The target is the HicB family antitoxin of a toxin-antitoxin system from Microbacterium sp.

Target sequence: MLVRVPIDHHNLYERKAEELGIPLGSWVTMQLAELYDLPIPEYIHEELAAAEQRRRADESRQELPMPRTA

Starting nanobody, numbered sequentially along the chain: QVQLQESGGGLVQAGGSLRLSCAVSGSVSNIGVMGWYRQAPGKQREFVASISRSGNINYRDSVKGRFTISRDNAKNTVYLQMNSLKPEDTAVYYCNALERSSDSRLLDDAYWGQGTQVTVSS

All structures and binding effects described here were computed, and none was measured.

## Mutant 1: S50L and L106I

Combining S50L in CDR2 with L106I in CDR3 reduced predicted binding. S50 had hydrogen-bonded to the target's H45, while L106 had rested against its W27 and Q31. Leucine cannot make that hydrogen bond, and isoleucine branches closer to the backbone, so either change could have spoiled the fit. The mutant could not be placed reliably on the target, and the starting design remained the running best.

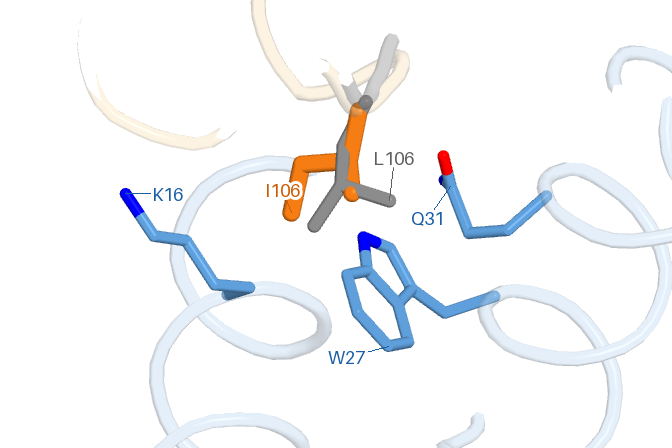
L106I near target K16, W27 and Q31, with the old side chain gray, the new one orange and target residues blue. Here and below, any dashes link polar atoms that lie close in one sampled model; only those that persist from model to model count as bonds in the text.

## Mutant 2: S54H and Y59K

With S54H and Y59K in CDR2, predicted binding was unchanged. H54 lay against the target's D37 instead of hydrogen-bonding to it, but the binder's S52 gained a bond to D37, perhaps compensating. Position 59 only grazed target E42 as either residue. Neither change was kept.

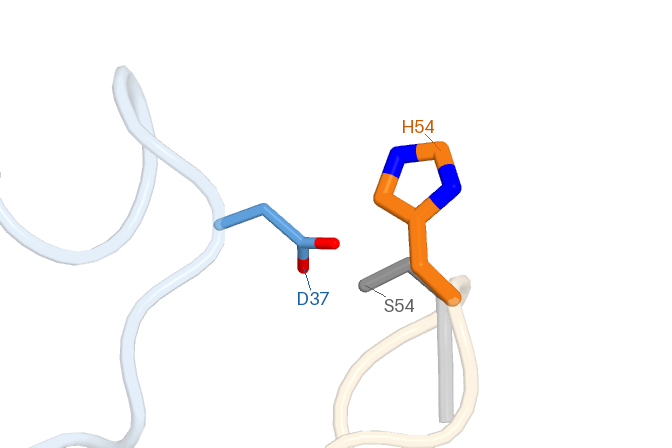
S54H beside target D37.

## Mutant 3: L107I and D108A

The CDR3 changes L107I and D108A gave a predicted gain. Like the leucine, I107 packed against target M30 and E34 and bonded to Q31 through its backbone. D108 had brushed target K16 and L20, whereas alanine brushed only L20. Elsewhere, binder R45 gained packing with target Q53, while binder F47 and S50 lost packing with E46 and H45, respectively. A better fit at 107 or the removal of a charge near a leucine may have helped. The pair became the running best.

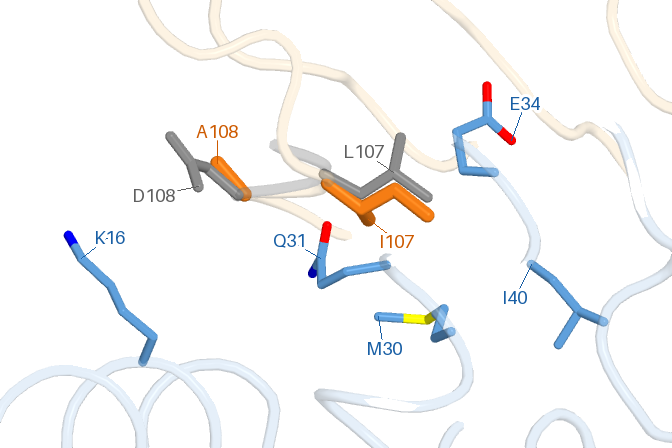
L107I and D108A with target K16, M30, Q31, E34 and I40.

## Mutant 4: R100S and I107D

R100S and I107D, both in CDR3, produced a large predicted loss. R100 had formed a salt bridge with target E34, which serine cannot replace. Aspartate at 107 would also put a negative charge beside that glutamate, where a hydrocarbon side chain had been. No dependable complex emerged, and both changes were dropped.

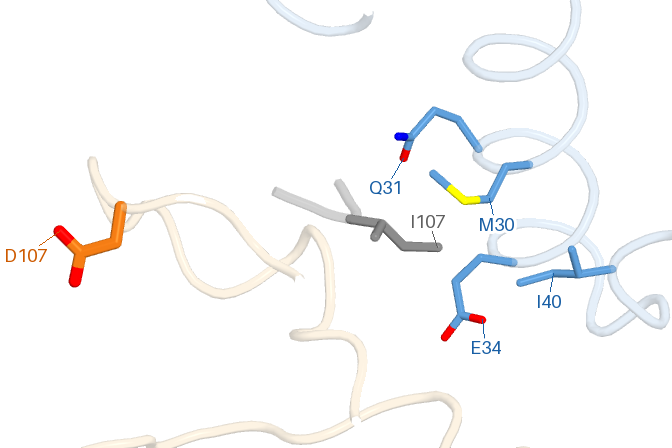
I107D laid onto the earlier design's pose, with target M30, Q31, E34 and I40.

## Mutant 5: L106P

L106P alone was expected to reduce affinity. Proline has less reach than leucine toward target W27 and Q31, and it constrains the backbone, so lost packing or a distorted CDR3 could be responsible. The binding geometry became uncertain, and leucine stayed.

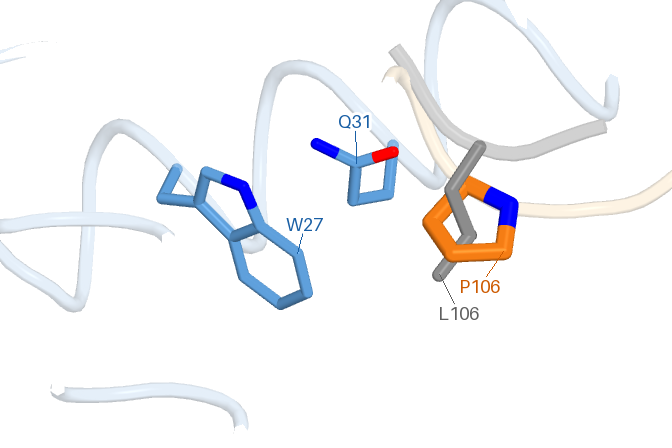
L106P beside target W27 and Q31.

## Mutant 6: D103V

Predicted binding improved with D103V in CDR3. Neither residue made a lasting contact with the target, and binder N58 lost its hydrogen bond to the backbone of target I40, so the contacts did not explain the gain. Removing negative charge may suit this acidic target. V103 joined the running best.

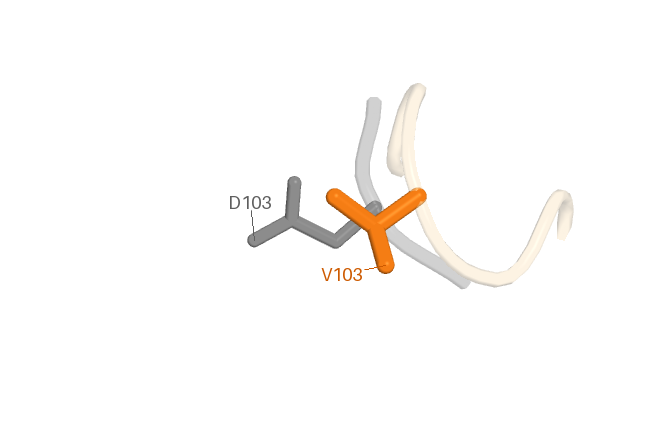
D103V, with no target residue close enough to be drawn.

## Mutant 7: V33I and I107Q

Pairing V33I in CDR1 with I107Q sharply reduced predicted binding. V33 had packed against target I40, where an extra carbon might cause crowding. Glutamine at 107 would bring a polar amide to the nonpolar side chain of target M30. The complex was too uncertain to show which mattered, and the mutant was discarded.

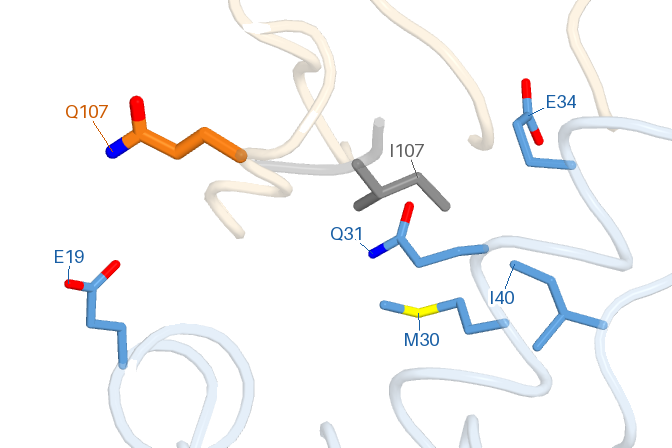
I107Q superimposed on the earlier design's pose, with target E19, M30, Q31, E34 and I40.

## Mutant 8: R100Q

The single change R100Q brought a predicted loss. Arginine had both packed against target E34 and formed a salt bridge with it, but the shorter, neutral glutamine hardly reached it. This suggested that length and positive charge were useful here, and R100 was retained.

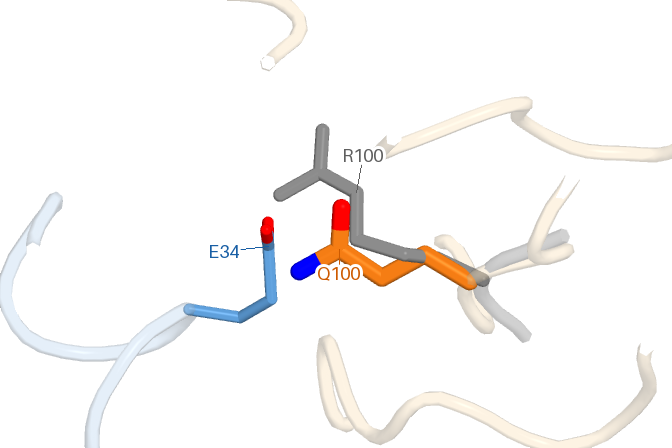
R100Q beside target E34.

## Mutant 9: A108V

A108V left predicted binding essentially unchanged. Valine, like alanine, only skimmed target L20, so its extra carbons apparently found little to pack against. The running best kept A108.

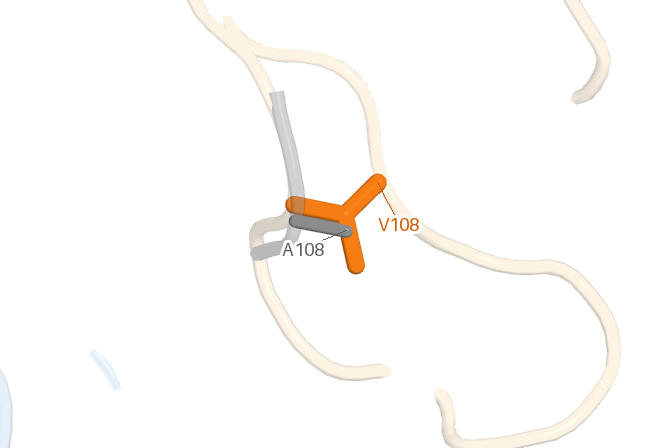
A108V, with no target residue near enough to appear.

## Mutant 10: V33K and A108Y

Together, V33K and A108Y were expected to reduce affinity greatly. Lysine would place a long, charged side chain where valine had met target I40, and tyrosine would add a bulky ring near target L20. Either might have been disruptive, but no reliable arrangement was found. Neither was carried forward.

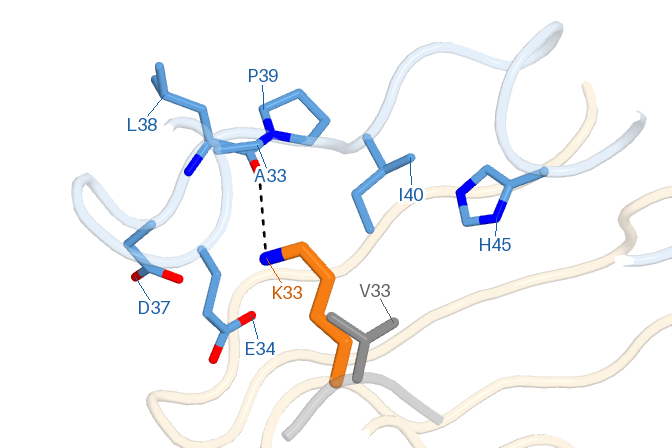
V33K with target A33, E34, D37, L38, P39, I40 and H45.

## Mutant 11: S52H and R100Y

Predicted binding fell with S52H in CDR2 and R100Y. Binder S52 had lightly touched target D37. Now H52 and Y100 both packed against and hydrogen-bonded to target E34, but the salt bridge was gone. Binder V33 also lost its packing with I40, S50 its bond to H45, and N56 its bond to the D37 backbone. The new contacts apparently could not offset these losses, and the running best stood.

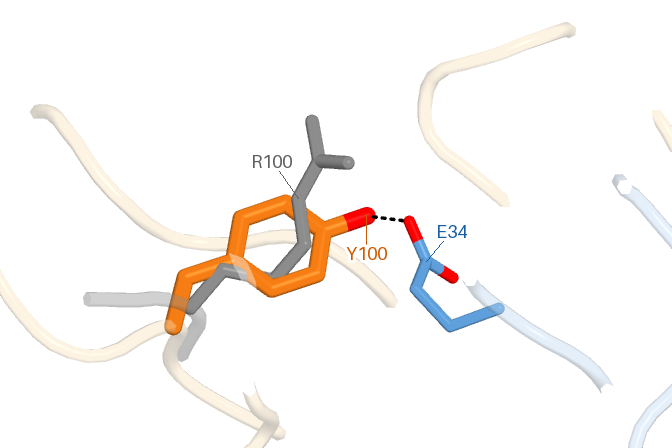
R100Y beside target E34.

## Mutant 12: S50L and R105H

S50L with the CDR3 change R105H caused a large predicted loss, with no well-defined complex. R105 had no persistent target contact, whereas S50 had hydrogen-bonded to target H45. That made the leucine the likelier cause, although losing a positive charge could have contributed. Both were rejected.

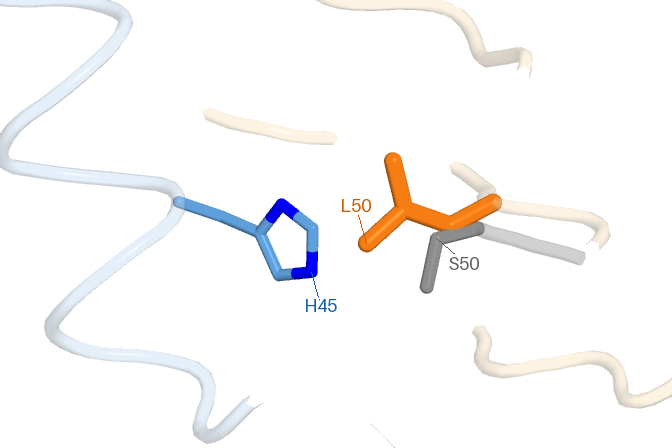
S50L beside target H45.

## Mutant 13: I107E

On its own, I107E greatly reduced predicted binding and left the binder's placement unresolved. Isoleucine had packed against target M30 and E34. Glutamate probably suited neither, being charged beside the methionine and repelled by the other glutamate. I107 remained.

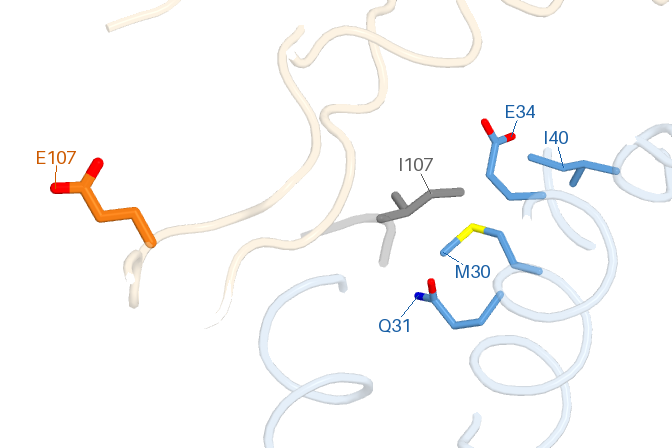
I107E overlaid on the earlier design's pose, with target M30, Q31, E34 and I40.

## Mutant 14: R105G and I107Y

R105G with I107Y was expected to reduce affinity. Y107 preserved the contacts of isoleucine and added packing with target Q31, a hydrogen bond to E34 and a backbone bond to W27. Binder N58 also regained its bond to target I40, while position 105 still lacked a stable contact. These contacts did not account for the loss, which might reflect a looser loop, lost positive charge or strain around the ring. The pair was set aside.

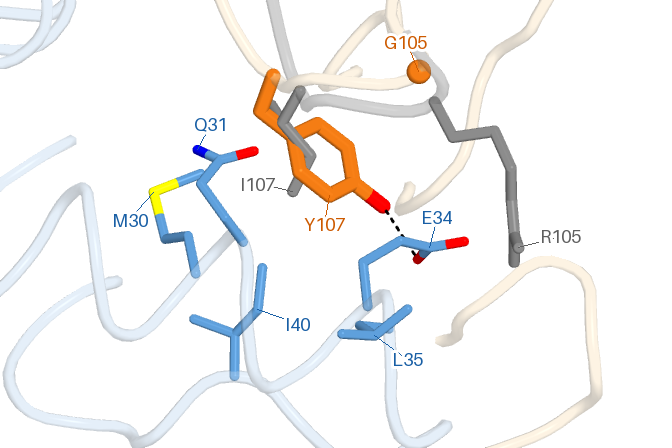
I107Y and R105G with target M30, Q31, E34, L35 and I40.

## Mutant 15: N56V and D109A

N56V in CDR2 and D109A in CDR3 improved predicted binding. N56 had hydrogen-bonded to the side chain and backbone of target D37, whereas valine packed against D37 and P39. Position 109 stayed at the fringe of target L20 but shed its charge. Binder Y37 gained a bond to the backbone of target H45, binder Q39 bonded to target Q53, and binder N58 met target P39. Nonpolar contact with the proline, reduced negative charge or both may have helped. This became the running best.

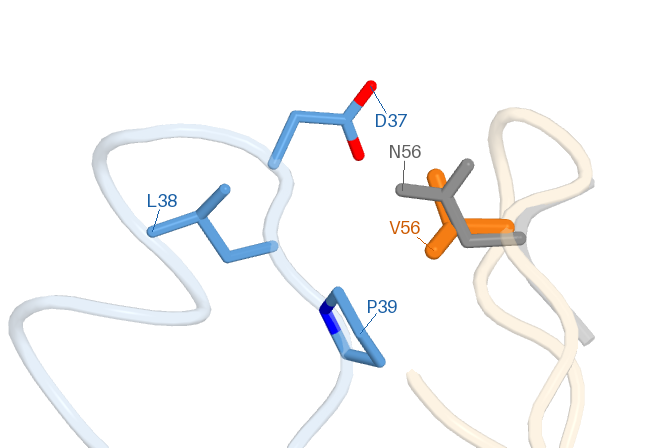
N56V with target D37, L38 and P39.

## Mutant 16: S50N and L106Y

A large predicted loss followed S50N and L106Y. Asparagine is polar but larger than the serine that had bonded to target H45, and tyrosine is bulkier than the leucine against target W27 and Q31. Crowding at either site was plausible, though no trustworthy complex was obtained. The running best was unaltered.

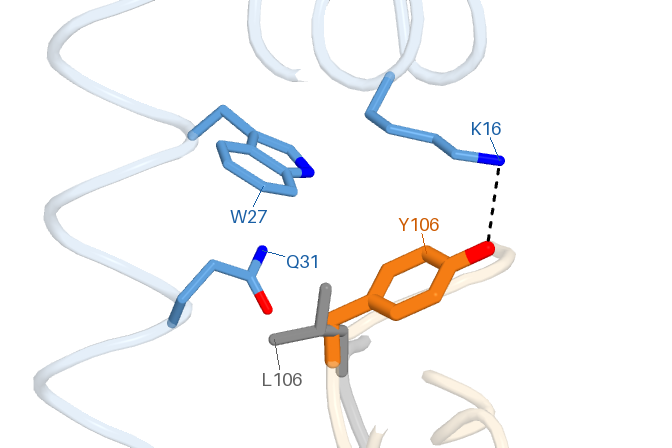
L106Y with target K16, W27 and Q31.

## Mutant 17: G32A and A110V

G32A in CDR1 with A110V in CDR3 was expected to enhance affinity. Unlike glycine, A32 lightly touched target E34, and V110 added a glancing contact with target L48 to the one with L20. Binder V33 shifted its packing from I40 to E34, and binder Y37 lost its bond to the H45 backbone. The added carbons may have filled space or steadied the loops. Both changes entered the running best.

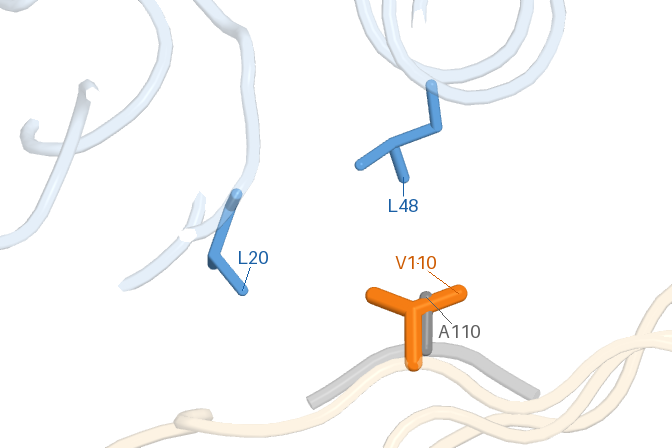
A110V with target L20 and L48.

## Mutant 18: V28T and S54R

V28T in CDR1 and S54R made no appreciable difference to predicted binding. Position 28 had no sustained target contact as either residue. R54 replaced the serine's hydrogen bond to target D37 with a salt bridge and packing, but binder Q39, W112 and G113 lost contacts with target Q53, L48 and R56, respectively. These effects may have cancelled, and neither change was kept.

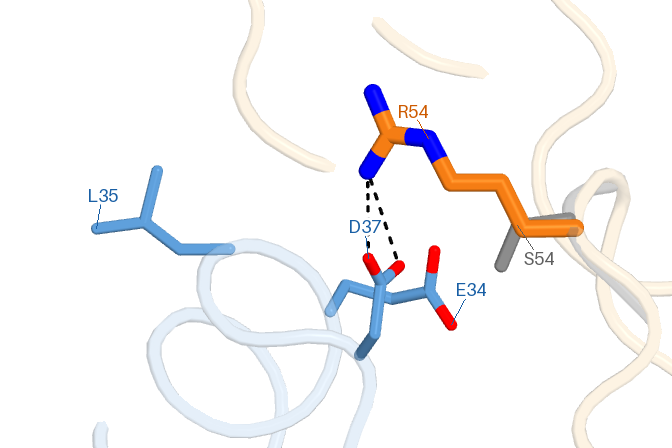
S54R with target E34, L35 and D37.

## What the target wants from a binder

The best design overall was mutant 17, carrying G32A, N56V, D103V, L107I, D108A, D109A and A110V. Its interface was modelled with confidence, and its predicted binding was far better than that of the starting design.

Final sequence: QVQLQESGGGLVQAGGSLRLSCAVSGSVSNIAVMGWYRQAPGKQREFVASISRSGVINYRDSVKGRFTISRDNAKNTVYLQMNSLKPEDTAVYYCNALERSSVSRLIAAVYWGQGTQVTVSS

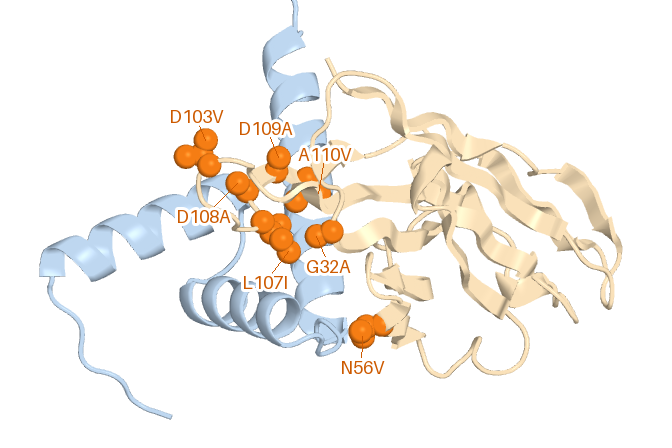
The final complex, with the target pale blue, the binder pale orange and side chains that differ from the start as orange spheres.

The predictions favored a CDR3 with arginine at 100 to pair with target E34, leucine at 106 against W27 and Q31, and isoleucine at 107 against M30 and E34. They also favored small, polar S50 facing target H45 and compact V33, although these two were only ever changed alongside other positions. Valine at 56 suited target D37 and P39, while 54 tolerated several side chains.

Much of the remaining interface came from residues that were never varied. Binder Y37, R45, F47, L98 and W112 covered the target helix from E42 to Q53, and binder R60 formed a salt bridge with E42.

The predictions argued against an acidic side chain at 107, proline at 106 and loss of the arginine at 100, and less directly against larger residues at 33, 50 and 106. Around the edge of the interface, they favored small nonpolar residues at 32, 103 and 108 to 110, with three aspartates removed from CDR3.